Fitting a small helical binder to a hydrophobic surface

A surface of exposed hydrophobic side chains poses a problem of shape. A binder has to cover those groups without crowding them or leaving gaps, while also accommodating the polar groups scattered among them. The site here, on a dinitrogenase iron-molybdenum cofactor biosynthesis domain-containing protein from Methanobacterium, spread that problem across a helix, several strands and their neighbouring loops.

The target sequence: MKIAVASSDGKTVNQHFGQACHFLIFQIGKKGLEFIELREKSKKPVYDHEYRWKRGLDVIKDCKVIFCRRIGEEPRKELEELGIEVVESKKETIPCAITQYLTLMINGIKLEGKTEH

The starting design, a 63-residue minibinder with three helices: MTAYEEFARLVRQLNRRIDELMREAGKADKKALARLEELREMLNGVKRYIEEGGFEEPERAFQ

Folding the sequences together gives this model.
């Protein structure tokens, strides 16, 4: 699956989603973790603040997870409606942020709630 | 040094937790087993990427 990271230094999750100019794209799956590319948000002027974050959404639309430092309520809701999970991190290193996310997924596994057959 | 050692300890803890969950799921809960295997692959992939120095590549993209 593809994951996106809002970053300005390629090392940390340090950017607000709506303000980020760049997104790191990683592939994670059976072959492990791979850096794919750096994507850049369009710099064309916008007349409305809400349109700035929509350009970010278009850039990462093919990803299943977005890591950012902060995100507004409206962009979060739209990302989630598209099936994109939003992970907020406090300037953590990218490996630490991904690992903390995996910790939550592992601890969120539900067992025995599927006893019907 | 300390950050890497803490990361390595966390990876070992998470692998043990996955093993526990797989045993608790048993063979009947195939959906949980498949998801746990996916999570293990992701976890080990992050560990391998760090060990191979992979995170230097995204840093270079900004230079």
């Amino acid at each position: 699956m593809k994951i996106a990271v809002a970053s300005s230094d390629g090392k940390t999750v340090n950017q607000h989603f709506g303000q980020a100019c760049h997104f790191l794209i990683f592939q994670i799956g059976k072959k492990g973790l791979e850096f794919i590319e750096l994507r850049e948000k369009s710099k064309k002027p916008v007349y409305d603040h809400e349109y700035r974050w929509k350009r970010g959404l278009d850039v990462i639309k093919d990803c299943k997870v977005i890591f950012c430092r902060r995100i507004g309520e409206e962009p979060r809701k739209e990302l989630e409606e598209l099936g994109i999970e939003v992970v907020e991190s406090k300037k953590e290193t990218i490996p630490c942020a991904i690992t903390q996310y995996l910790t939550l997924m592992i601890n969120g596994i539900k067992l025995e709630g599927k006893t019907e057959h | 040094m300390t950050a890497y050692e803490e990361f390595a300890r966390l990876v070992r803890q998470l692998n043990r937790r996955i093993d526990e969950l797989m045993r608790e799921a048993g063979k009947a809960d195939k959906k949980a087993l498949a998801r746990l295997e996916e999570l293990r692959e992701m976890l080990n992939g992050v560990k391998r990427y760090i060990e191979e120095g992979g995170f230097e590549e995204p840093e270079r993209a900004f230079q």

All structures and effects on binding described here came from computer prediction, not from experiments. At each step a script made a mutation in the template, meaning the best binder so far, and the variant was compared with that template.

Step 1, L21I, came out about level by the score. In the binder's first helix, leucine and isoleucine both rested against target I106, and binder R17 picked up a hydrogen bond to target N107. Either branching pattern seemed acceptable here, and the starting design remained the template.

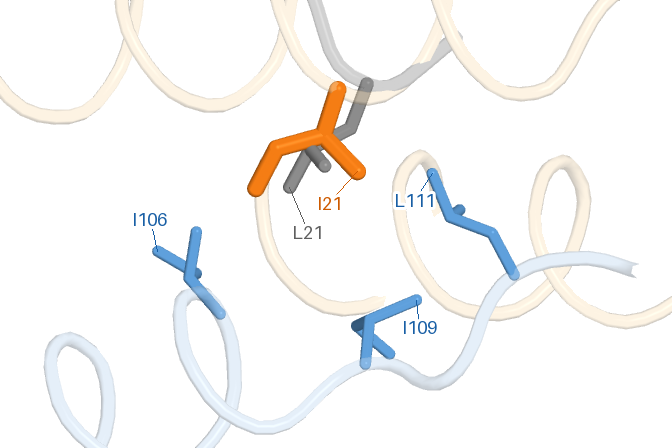
L21I beside target I106, I109 and L111, with the old side chain in gray, the new one in orange and target residues in blue. The close-ups each come from a single predicted structure, whose polar contacts are dashed; only those that persist from model to model count as bonds in the text.

Step 2, P58F, was inferior by the score. The proline in the third helix had sat against target L24, F26 and F35. Phenylalanine kept F26 and F35 and reached target G10 and I94, but gave up L24, while binder A61 came away from target L38. The larger ring may have disturbed how this helix lay on the target's strands.

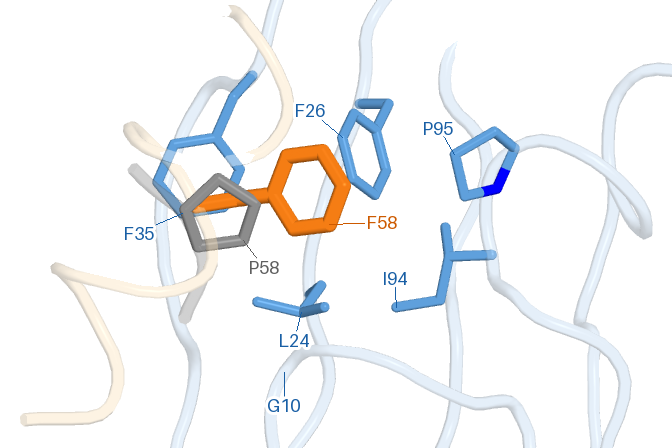
P58F among target G10, L24, F26, F35, I94 and P95.

In step 3, F62H gave an inferior design by the score. Near the end of the third helix, phenylalanine had covered target S8, D9, G10, H22, L24 and L38. Histidine made no lasting contact, and binder F55 and P58 lost some of their packing too. A smaller, more polar ring apparently could not hold this patch.

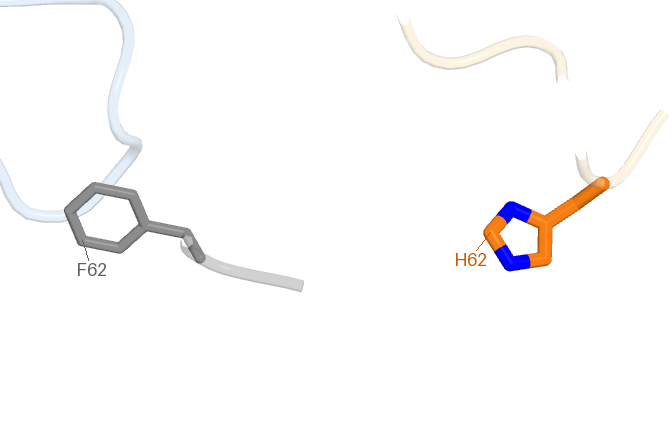
F62H, with the old binder laid onto the new pose and no target residue close enough to draw.

Step 4, D29P, was far inferior by the score. The aspartate, in the loop between the first two helices, had only grazed target K110, L111 and E112. Proline found no steady partner, and farther off, binder M42 lost target L102 and binder Y49 lost target F26. Such light local contacts hardly explained so large a drop, so the aspartate may have mattered through its charge or the loop shape it allowed.

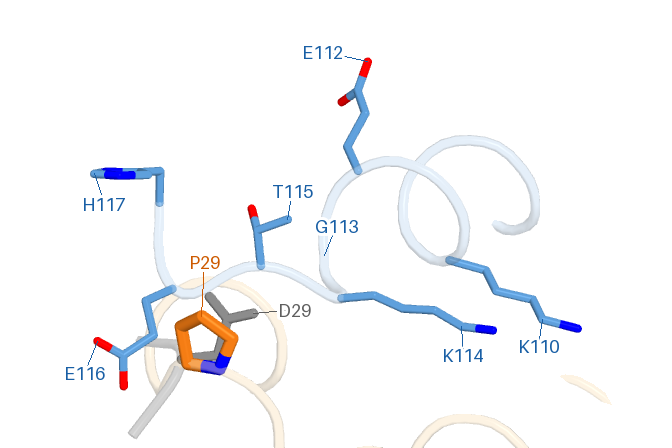
D29P near target K110 and the stretch from E112 to H117.

With L43K, step 5 proved far inferior by the score. The leucine in the second helix had pressed against target L102, whereas the lysine variant could not be placed reliably on the target. A likely cause was the cost of taking a charged group out of water and into a hydrophobic contact.

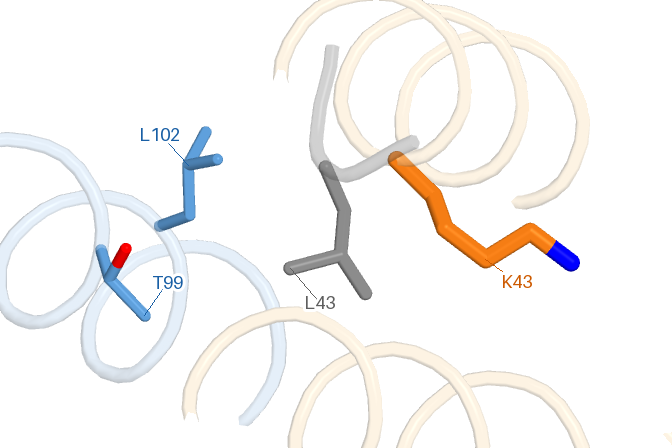
L43K beside target T99 and L102, with the variant laid onto the earlier design's pose.

Step 6, R17H, left the score essentially unchanged. Arginine in the first helix had brushed target I106 and N107. Histidine settled against I106 and hydrogen-bonded to N107, and binder D29 met target E112. These closer contacts brought no clear predicted advantage, so the template kept its arginine.

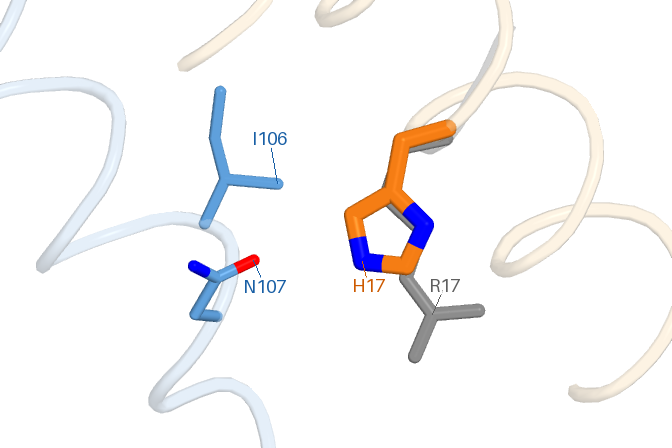
R17H next to target I106 and N107.

By the score, A25W in step 7 was inferior. Alanine, late in the first helix, had made only faint contact with target L111, while tryptophan lay against target I109 and K110. The added packing did not account for the decline, though a bulky ring may have been awkward beside this target loop.

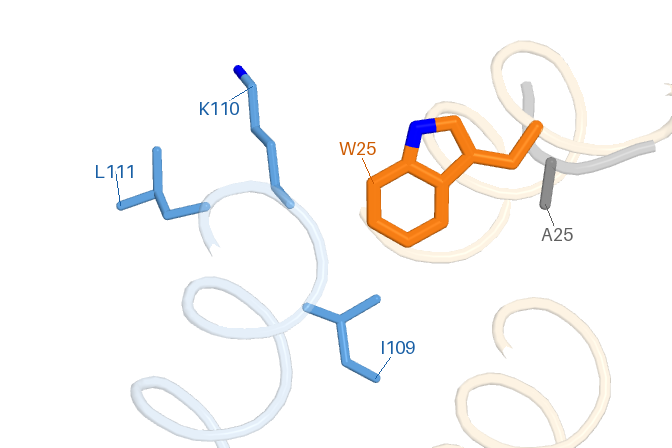
A25W alongside target I109, K110 and L111.

Step 8 tried D29M, which was far inferior by the score. The aspartate's light touch on target K110, L111 and E112 gave way to a complex with no dependable arrangement. Flexible methionine had now fared badly, as rigid proline had, suggesting that the trouble lay in losing the short, acidic side chain.

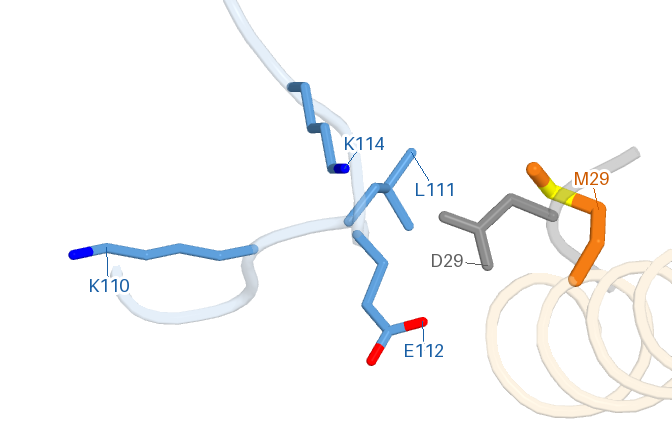
D29M near target K110, L111, E112 and K114.

F62S, in step 9, was inferior by the score. Serine held none of phenylalanine's contacts with the target's loop and strands, and binder P58 lost target L24, F26 and F35. As with histidine, the damage spread along the third helix, which suggested that F62 helped keep its neighbours seated.

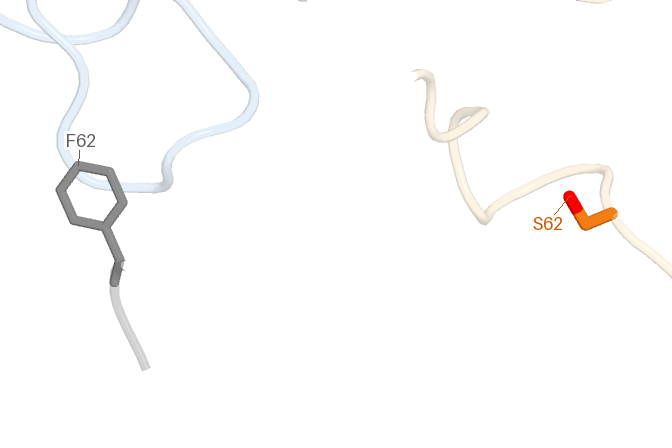
F62S, with the old binder overlaid on the new pose and no target residue near enough to show.

Step 10, L14V, roughly tied with the template by the score and was not kept. Leucine in the first helix had leaned on target T103 and I106, while valine only skimmed these and T99. Binder F7 moved from target T99 to P95, binder L10 gained target C96 and Q100, and binder A61 lost target F35. The gains and losses may have cancelled.

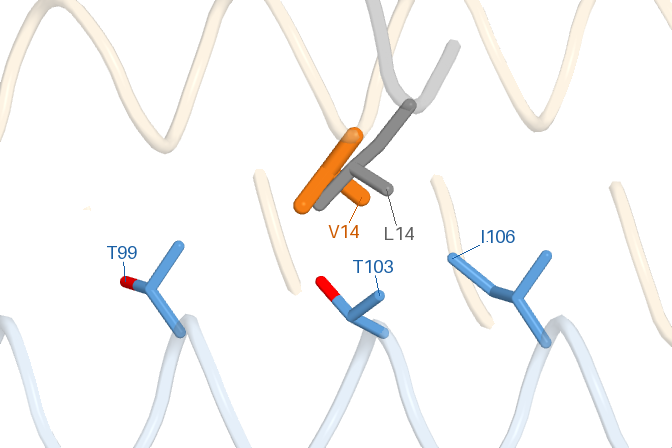
L14V facing target T99, T103 and I106.

At the same position, L14H in step 11 was inferior by the score. Histidine kept leucine's partners, added target T99, and formed hydrogen bonds to the T99 backbone and to target T103. Across the interface, however, binder A61 lost target F35 and binder F62 lost target L24. Interface hydrogen bonds replace bonds to water, and these may not have repaid the cost of housing a bulky polar ring.

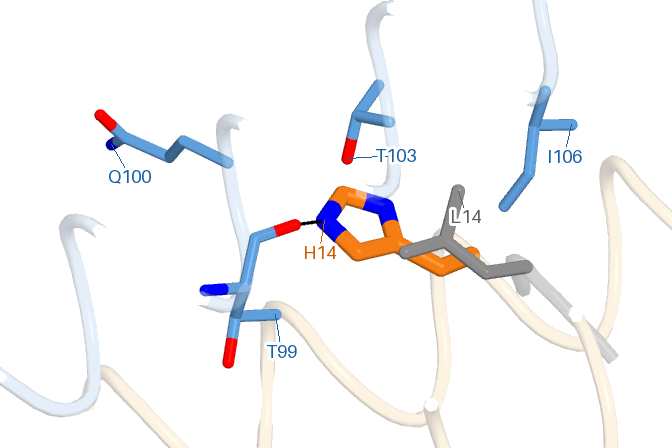
L14H with target T99, Q100, T103 and I106.

Step 12, F55L, made no real difference to the score, and the template stayed as it was. Phenylalanine in the third helix had touched target F26, L33, I94 and P95. Leucine retained only P95, while binder M42 gained target G29. The ring's broad contact was apparently dispensable.

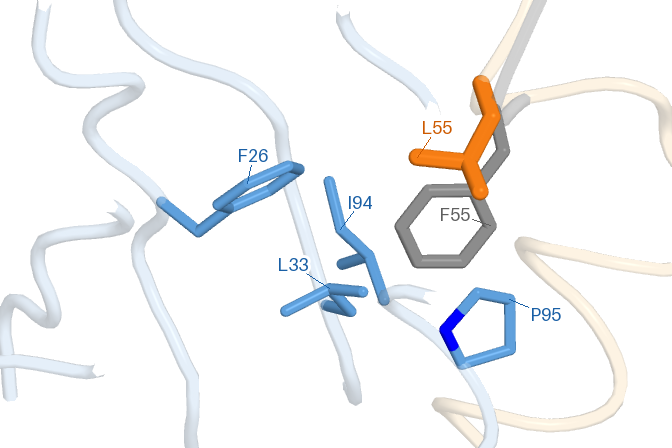
F55L amid target F26, L33, I94 and P95.

Step 13 made F62K, and the result was inferior by the score. Lysine failed to settle on the patch that phenylalanine had covered. Binder F55 also lost target F26, L33 and I94, although binder V46 gained target I98. Histidine, serine and lysine had all fallen short, pointing to a need for a large nonpolar group at position 62.

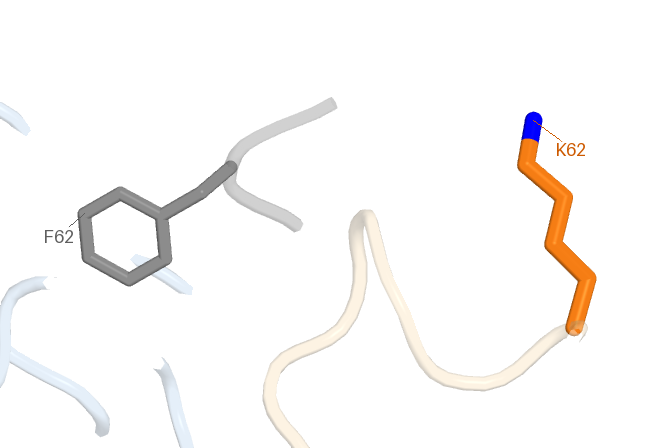
F62K, with the old binder placed on the new pose and no target residue within drawing range.

The step 14 mutation, R17A, was inferior by the score. Alanine kept a faint contact with target I106 but no longer reached N107, and new contacts from binder D29 to target E112 and binder M42 to target G29 did not compensate. Since histidine had been tolerated, this position seemed to prefer a polar side chain long enough to reach target N107.

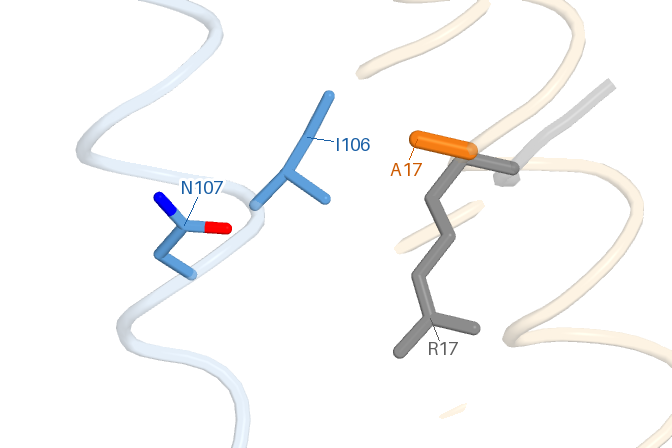
R17A opposite target I106 and N107.

Step 15, L14A, was far superior by the score and became the template. Alanine only grazed target T103 and I106, where leucine had packed. Earlier in the first helix, binder E6 and L10 both gained target C96, and binder F7 shifted from target T99 to P95. Removing bulk plausibly let the binder and target helices fit together better. On that reading, histidine had been too large and valine not small enough, although valine's similar contact changes left the size of this gain partly unexplained.

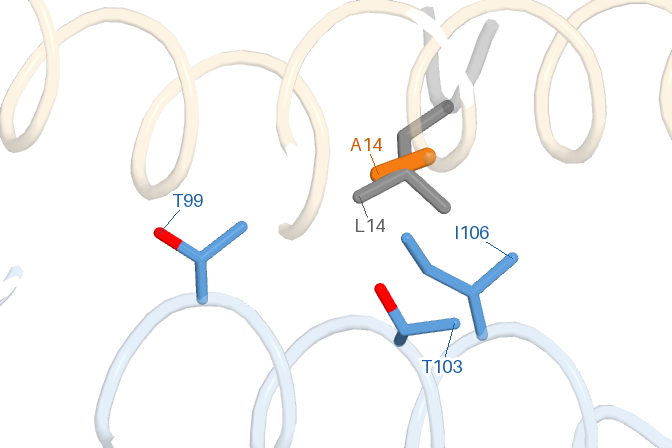
L14A across from target T99, T103 and I106.

Made on the template carrying L14A, L10I in step 16 was inferior by the score. Leucine in the first helix had spanned target C96, T99 and Q100, but isoleucine held only T99. Isoleucine branches closer to the backbone, which probably reduced its reach along the target helix. The swap that was harmless at binder position 21 was costly here.

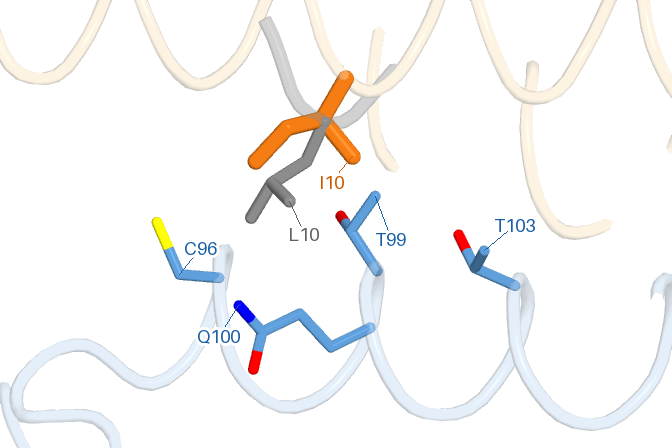
L10I beside target C96, T99, Q100 and T103.

In step 17, V11Y was superior by the score and joined L14A in the template. Both valine and tyrosine, in the first helix, made only glancing contact with target T99. Binder F7 regained T99, while binder A61 lost target F35. The direct contacts did not explain the improvement, and tyrosine may instead have acted on the binder's own packing.

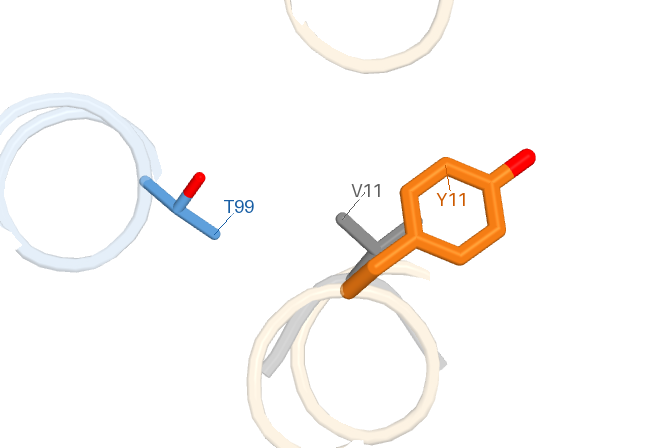
V11Y near target T99.

Step 18, F55E, gave a design superior by the score and was carried forward. Glutamate kept target P95 but released F26, L33 and I94. Binder Y49 gained target P95 and binder P58 gained target G10, while binder E41 and E57 lost target K30 and F35, respectively. Leucine had shed the same ring contacts on the earlier template without benefit, so glutamate's charge or ease of hydration may have helped, though the different templates limited that comparison.

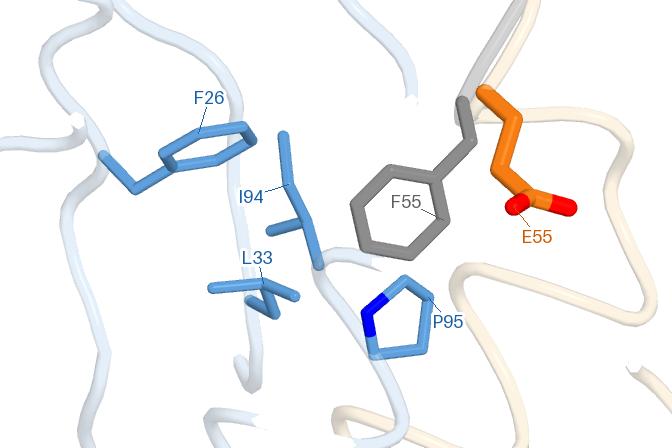
F55E with target F26, L33, I94 and P95.

The best design overall was L14A+V11Y+F55E, which was far superior to the start by the score and had a confidently predicted interface.

Its sequence: MTAYEEFARLYRQANRRIDELMREAGKADKKALARLEELREMLNGVKRYIEEGGEEEPERAFQ

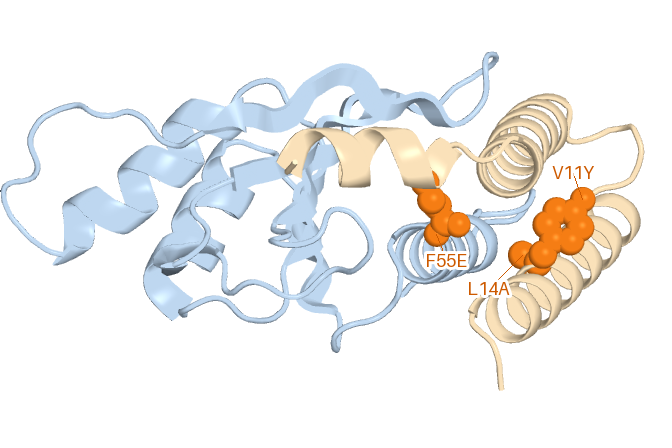
The whole final complex, with the target in pale blue, the binder in pale orange and the side chains of L14A+V11Y+F55E as orange spheres.

The predictions favored a binder that covered the target helix with well-fitted hydrophobic side chains. Binder F7 and L10 met its early turns, I18, L21 and L39 gathered around target I106, and M42 and L43 covered target L102. Leucine was preferred to isoleucine at binder position 10 and strongly preferred to lysine at 43. Position 14 did best with a small alanine, position 11 with tyrosine, and position 17 with a polar group able to reach target N107. The binder's loop favored aspartate at 29, which in the final model hydrogen-bonded to the backbone of target E112.

Over the target's strands, binder Y49, P58 and F62 carried much of the modelled contact. The predictions favored compact proline at 58 and a large nonpolar ring at 62, while position 55 did better with glutamate than with phenylalanine. They argued against bulky rings at 14, 25 and 58, polar replacements at 43 and 62, and giving up the aspartate at 29.